The target was a cytokinin riboside 5'-monophosphate phosphoribohydrolase from Methanobacteriaceae: MKICLYGAGSKNIAEKYKKEAYELGKEIAKRNHQLVYGGGDTGIMGATSRGVIDNGGKVLGIAPEWMTDYEGLCKDCSRFIHTKTMDDRKTLFLKHSDAFIVAPGGIGTLDEFFEILTLRRLERHDKKIVIFNSHGFYNHLLSMMDFLFNEKVLVDNIYDMFHVANSIDEVFKYLED

The starting design was a 68-residue minibinder: SYYLLFENTADGITFYLGFVDDDDDDDDLERLSNEEAIQILRDMLDENAGKLSPDTEEFIRYRIKKAQ

Computed backbone of the complex, before any changes:
């Protein structure tokens, strides 16, 4: 399957998250899946794409022509798309992917997560969404979502629309189900 | 709008044209000649002179070189 990864581009993210992201990329390749992602060469994006590439897997990078937020673009991607707008990039992530992994990241990663979750809630797709809770990275996000749920501002079945995985094996158990 | 897709193979780089708003279900891309792709890449550099990130500009110039 084509698996879209959202994750940090910053090289400053802790090494433990990058090490696990590399192993995630290795498993994507070994299980004969393909990576779709933002095209970055550093951070979680870079570690995951390197894990896939080093293990003979295919990678599609998608990035706007003008984006300066990345610390580099991966030249070794199997395929690459440059878009004119961020909206086109987001549309192509959905078009080219069968499922989504939300790996450790910042505001851009959360924007992507909440967009794809909102689109699933609105029935614009039925693709699987997995939060990869590497080393508990998303524990505070999940607590915030519990608070919003208890305040009755989330739909009753919101937790049916995504899965939280605490290990790489859990990610693939859910995606391959 | 349209987009250009690059594919790295053992034999070099292949280029395809795609459309963002295309609703077809099979996701087919139109293969381009290297000459067509080079012209699109040169137009991209000219239209965005001074607006591209250094990494994106390097990426585009690398693809032009590989297609020649």
């Amino acid at each position: 399957m084509k698996i879209c990864l959202y994750g940090a581009g910053s090289k400053n993210i802790a090494e433990k998250y990058k090490k696990e992201a590399y192993e995630l990329g290795k498993e994507i390749a070994k299980r004969n899946h393909q990576l779709v992602y933002g095209g970055g060469d550093t951070g979680i994006m870079g570690a995951t794409s390197r894990g896939v590439i080093d293990n003979g897997g295919k990678v599609l990078g998608i990035a706007p022509e003008w984006m300066t937020d990345y610390e580099g673009l991966c030249k070794d991607c199997s395929r690459f798309i440059h878009t004119k707008t961020m909206d086109d990039r987001k549309t192509l992530f959905l078009k080219h992917s069968d499922a989504f992994i939300v790996a450790p990241g910042g505001i851009g990663t959360l924007d992507e997560f909440f967009e794809i979750l909102t689109l699933r809630r609105l029935e614009r797709h039925d693709k699987k969404i997995v939060i990869f809770n590497s080393h508990g990275f998303y524990n505070h996000l999940l607590s915030m979502m519990d608070f919003l749920f208890n305040e009755k501002v989330l739909v009753d079945n919101i937790y049916d629309m995504f899965h939280v995985a605490n290990s790489i094996d859990e990610v693939f158990k859910y995606l391959e189900d | 709008s349209y987009y250009l897709l690059f594919e790295n193979t053992a034999d070099g780089i292949t280029f395809y044209l795609g459309f963002v708003d295309d609703d077809d279900d099979d996701d087919d891309l139109e293969r381009l000649s290297n000459e067509e792709a080079i012209q699109i890449l040169r137009d991209m550099l000219d239209e965005n002179a001074g607006k591209l990130s250094p990494d994106t500009e390097e990426f585009i110039r690398y693809r032009i070189k590989k297609a020649q």

The site centred on the target's R79–T83 strand, whose backbone paired with the binder's first strand. The binder's helices met the target's E65–S78 loop, while its V20 lay against the target helix bearing D88, T91 and L92. All structures and binding outcomes here are predictions, with no experimental measurements behind them.

## Mutant 1: D55E

Binder D55, in the second helix, grazed target Y70, E71 and G72. The swap was predicted to be harmless, and the starting design remained the current lead. Glutamate only brushed target E71 and G72, so lengthening the acid apparently offered little.

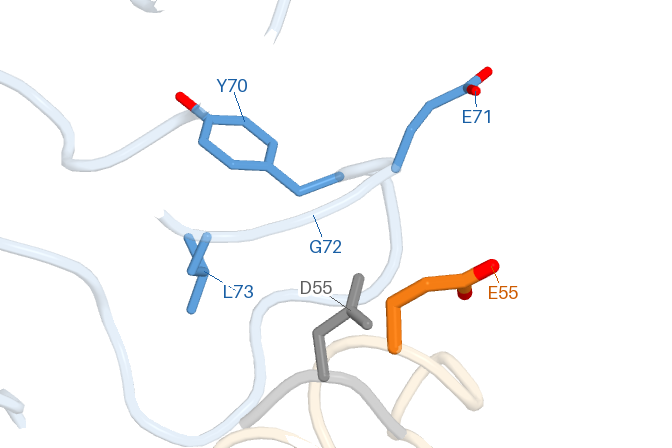
D55E near target Y70–L73, with the old side chain gray, the new one orange and target residues blue. These views use one predicted model apiece and draw its polar contacts as dashes; the text follows the consensus of the predictions, so the two can differ.

## Mutant 2: F6I

Binder F6, in the first strand, paired backbones with target F80 and rested its ring on target F80 and H82. The mutant was expected to be a stronger binder and became the current lead. Isoleucine kept the pairing but lost the ring's contacts, while binder M44 reached target H82. Beta-branched residues favor strands, which may explain the gain.

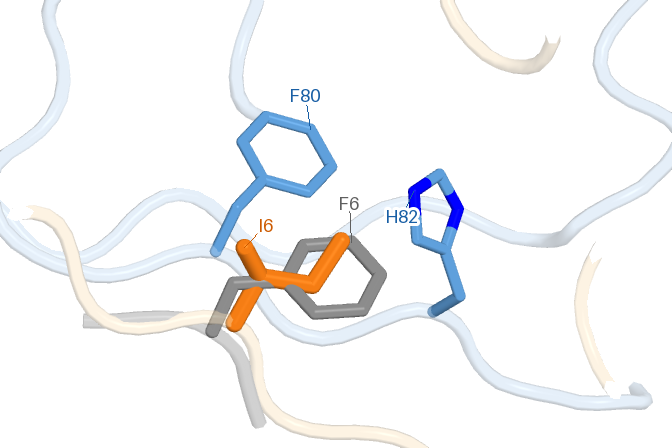
F6I beside target F80 and H82.

## Mutant 3: I60Y

Binder I60, in the second helix, lightly touched target E65. Predicted binding was about the same, and the swap was dropped. Tyrosine leaned on and hydrogen-bonded to target H82 and E65, the latter through its backbone. Stripping water from these polar groups may have cost what the bonds returned.

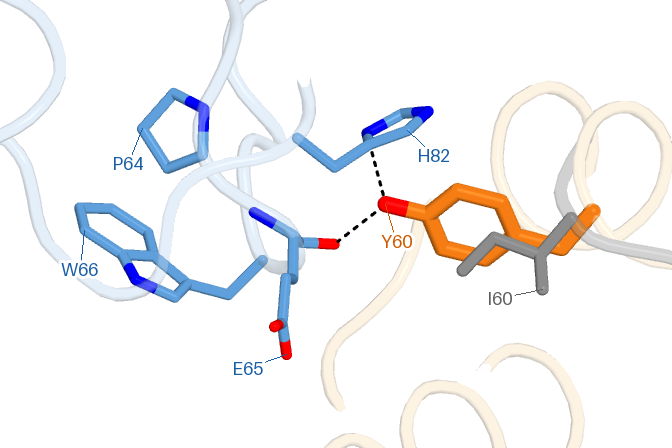
I60Y among target P64, E65, W66 and H82.

## Mutant 4: D24P/F59W

Binder loop residue D24 made a backbone hydrogen bond to target K95, and F59, in the second helix, nestled among target L73, K75, F80 and H82. The pair was predicted to be harmless, leaving the current lead in place. Proline lay against target K95 and H96, and binder D21 took over the bond. Tryptophan's larger ring found no new partners.

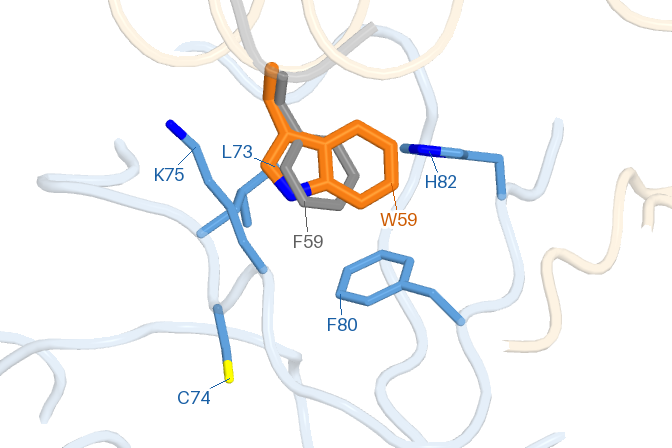
F59W with target L73, K75, F80 and H82.

## Mutant 5: K51R/D55G

Binder loop residue K51 skimmed target W66 and T68, and D55 now rested on target G72. This combination was predicted to be helpful and was carried forward. Both new residues made only faint contact, but binder S53 gained a hydrogen bond to target Y70's backbone, and binder E58 a salt bridge to target K75. Removing an acid near target E71 may have let the loop settle closer, though neither swap was tested alone.

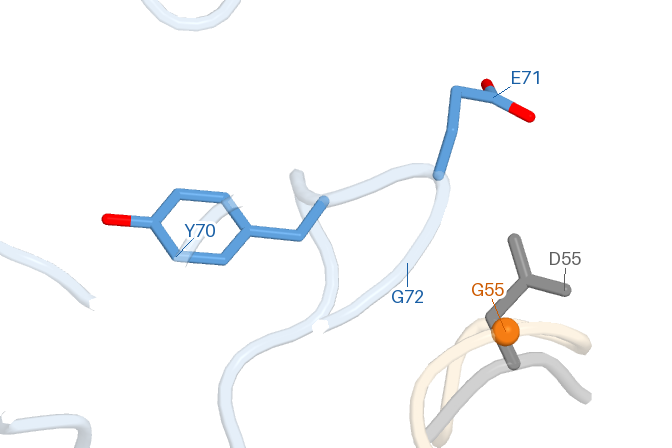
D55G beside target Y70, E71 and G72.

## Mutant 6: V20N/M44N

Binder loop residue V20 sat against target D88 and T91, and M44, in the first helix, against target E65 and H82. A weaker binder was expected, so neither swap was kept. N20 hydrogen-bonded to target D88 and K95 and touched L92; N44 bonded to target E65's backbone but missed H82. Binder E47 also lost a salt bridge to target K84. The new bonds probably could not repay the lost nonpolar contact.

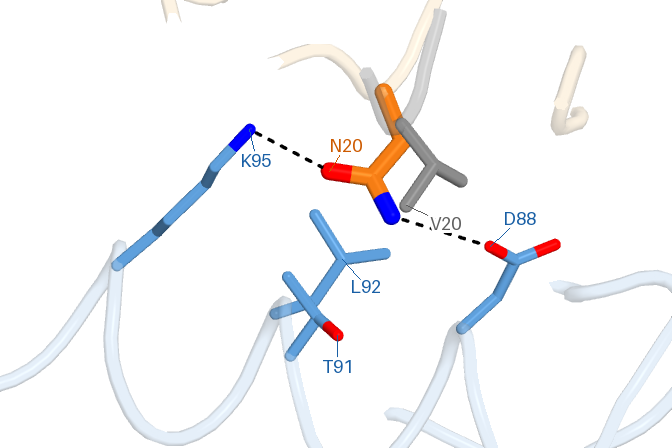
V20N facing target D88, T91, L92 and K95.

## Mutant 7: E7Q/R51Q

Binder strand residue E7 lay along target R79, and R51 just reached target T68. These swaps were predicted to be harmless, and the current lead stood. The glutamines reproduced those contacts, suggesting that neither charge was essential.

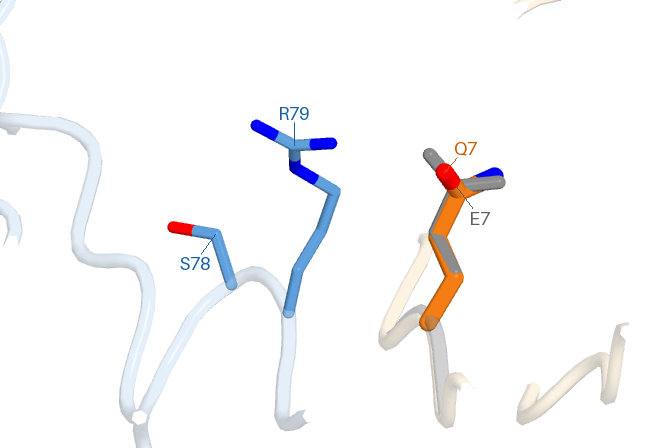
E7Q next to target S78 and R79.

## Mutant 8: L4F/D24P/D46R

Binder strand residue L4 met target H82 through both backbone pairing and side-chain contact. D24 bonded to target K95, while D46, in the first helix, had no lasting target contact. Expected to be a stronger binder, this mutant became the current lead. F4 kept leucine's contacts, P24 lay against target K95 and H96, and R46 stayed clear. Binder T56 also reached target L73. An aromatic ring may suit the target histidine, but the credit could not be divided.

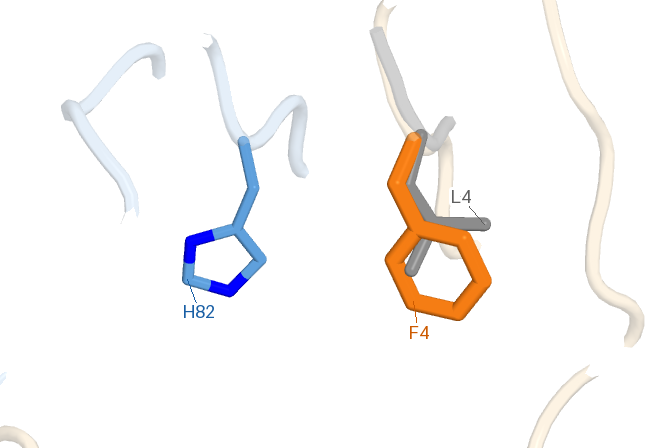
L4F against target H82.

## Mutant 9: F4L/I6F

Binder F4 and I6 paired with the backbones of target H82 and F80, respectively, and F4's ring touched H82. Restoring the original residues was predicted to be harmful, and the current lead was retained. Pairing survived and F6 regained its old contacts, but L4's side chain left target H82, and binder L5 left target R79. The strand seemed to sit better with its ring at position 4 than at 6.

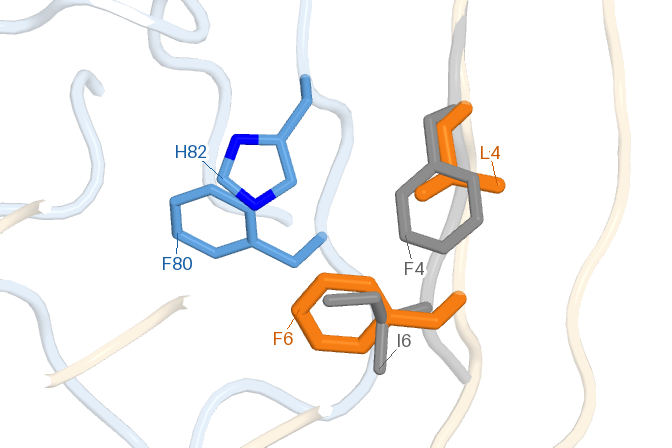
F4L/I6F opposite target F80 and H82.

## Mutant 10: F4I/E7R/V20I

Binder F4 contacted target H82, E7 contacted target R79, and V20 covered target D88, T91 and L92. The mutant was expected to be a weaker binder and was set aside. Both isoleucines preserved the contacts, and I20 added a backbone bond to target K95. However, R7 hardly reached target R79, and binder L5 lost it too. Repulsion between the arginines was a plausible but unisolated cause.

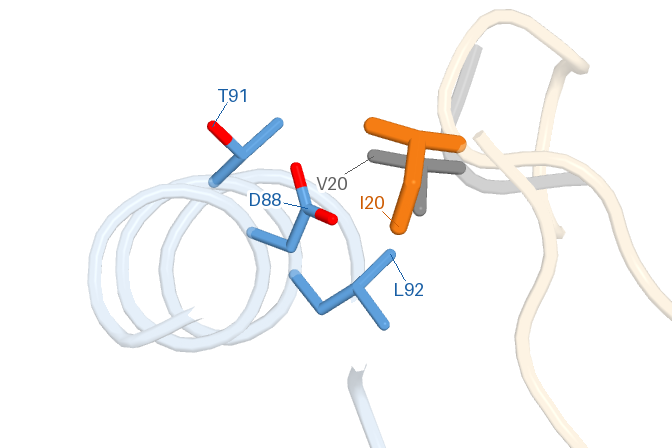
V20I with target D88, T91 and L92.

## Mutant 11: I6P/R51N

Binder I6 paired with target F80, while R51 brushed target W66 and T68. Together the swaps were predicted to be harmful, and both were discarded. N51 behaved much like arginine. P6 touched target H82 and retained backbone bonding to F80, but proline lacks an amide hydrogen and fits strands poorly, making it the likelier culprit.

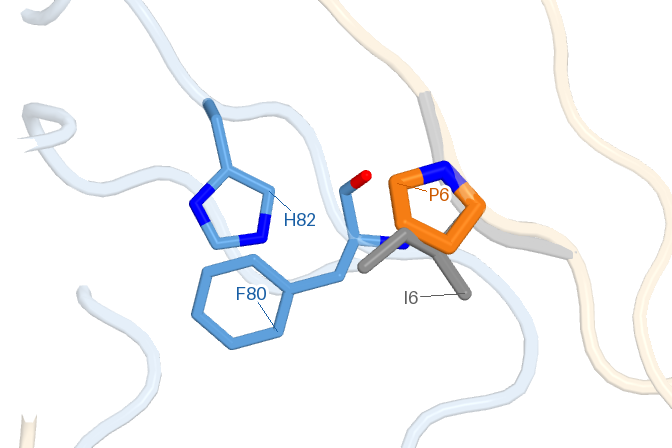
I6P beside target F80 and H82.

## Mutant 12: E7L

Binder E7 still rested on target R79. Leucine was predicted to be harmless but did not displace the current lead. It made the same contact, implying that lying along the arginine mattered more than opposing its charge.

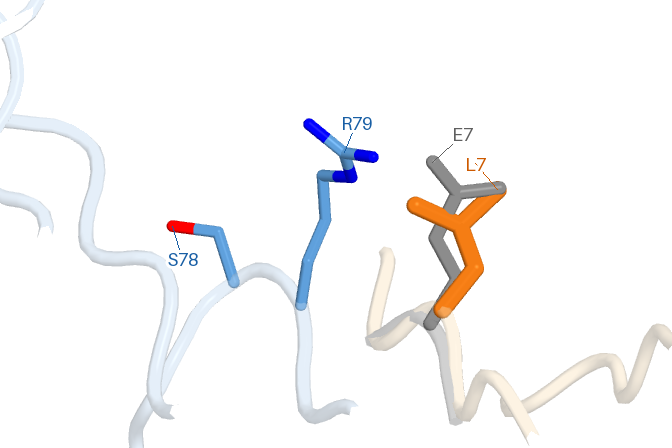
E7L alongside target S78 and R79.

## Mutant 13: R63E

Binder R63, in the second helix, hydrogen-bonded to target K75's backbone. The mutant was expected to bind about equally well and was not adopted. Glutamate instead touched and bonded to target H82, apparently an even trade.

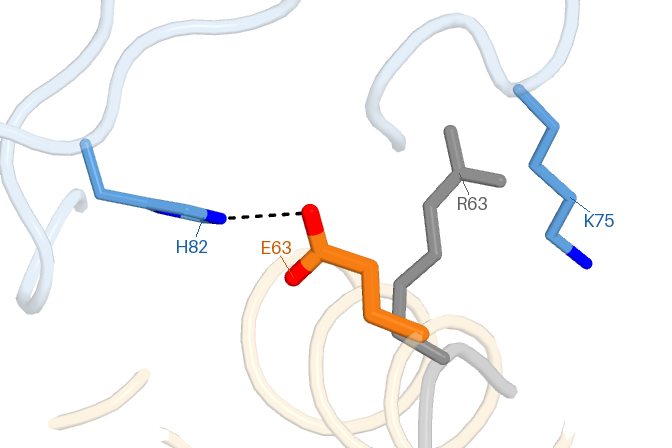
R63E with target K75 and H82.

## Mutant 14: P24I

Binder P24 leaned on target K95 and H96. This swap was also predicted to be harmless, and proline stayed. Isoleucine contacted target I81 and H96, so proline's rigidity seemed dispensable.

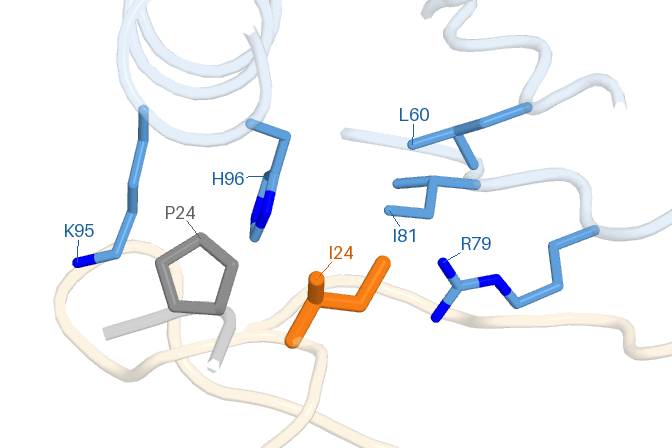
P24I near target R79, I81, K95 and H96.

## Mutant 15: Y2L/L52M

Binder Y2, in the first strand, grazed target K84, and loop residue L52 lay against target W66. The pair was predicted to be helpful and gave a new current lead. Flexible methionine may fit the tryptophan better, but the contacts were unchanged and did not explain the gain.

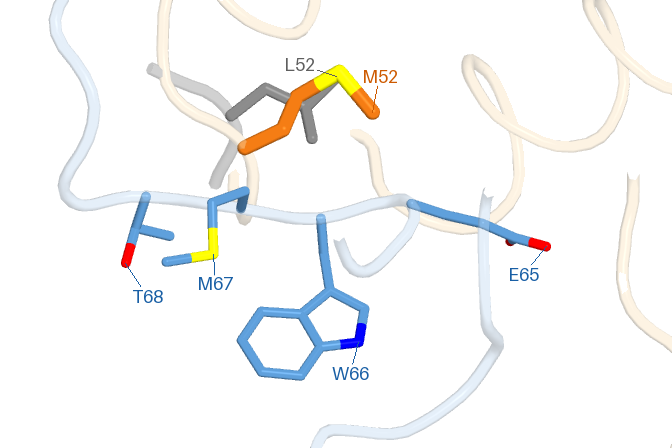
L52M beside target E65–T68.

## Mutant 16: F4E/E7Y/S53T

Binder F4 held target H82 and E7 touched target R79. Loop residue S53 paired backbones with target M67, touched target T68 and bonded to target Y70's backbone. The mutant was expected to be a far weaker binder and was rejected. It could not be placed reliably on the target, so its contacts were unknown. Charge at position 4 or crowding at 53 might have been responsible.

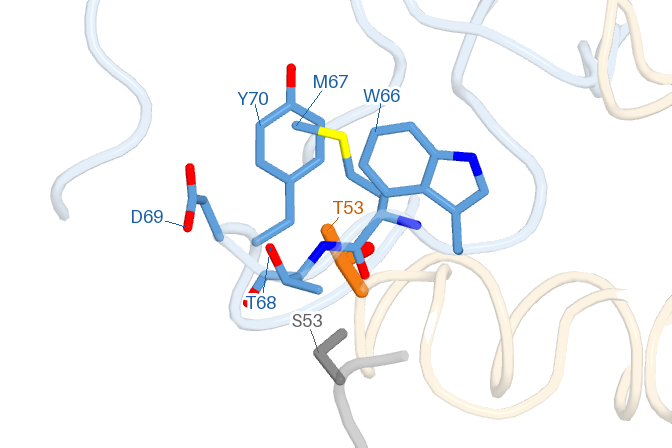
S53T, laid onto the earlier design's pose, near target W66–Y70.

## What the target wants

The best design was mutant 15, carrying Y2L/L4F/F6I/D24P/D46R/K51R/L52M/D55G: SLYFLIENTADGITFYLGFVDDDPDDDDLERLSNEEAIQILRDMLRENAGRMSPGTEEFIRYRIKKAQ

It was expected to be a far stronger binder than the start, with a confidently modelled interface.

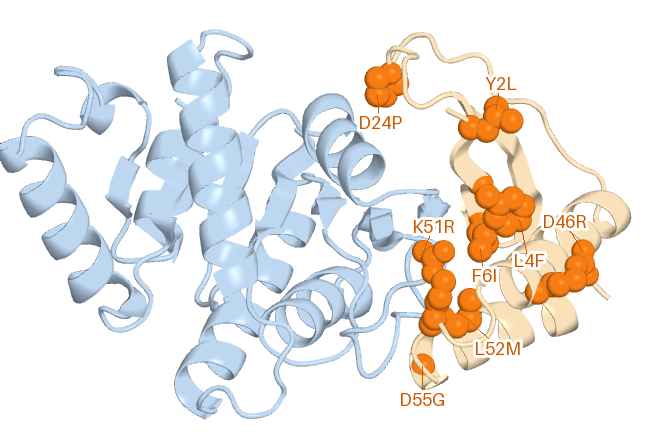
The final complex, with the target pale blue, the binder pale orange and changed side chains as orange spheres.

The predictions favored an intact binder strand, with positions 4, 6 and 8 pairing with target H82, F80 and S78. Isoleucine at 6 had the clearest support, and phenylalanine at 4 had support only in combinations. Around that strand, they favored nonpolar binder residues: V20 on the target helix, M44 near target H82, M52 on target W66 and an aromatic at 59 by target L73 and F80. Binder S53 held the target loop, with glycine nearby at 55. Binder positions 24, 60 and 63 tolerated change, as did 7 with glutamine or leucine.

The swaps to avoid, all inferred from combined mutants, were proline at 6, arginine at 7, asparagine at 20 and 44, and especially the F4E/E7Y/S53T set. New hydrogen bonds alone did not guarantee better predicted binding.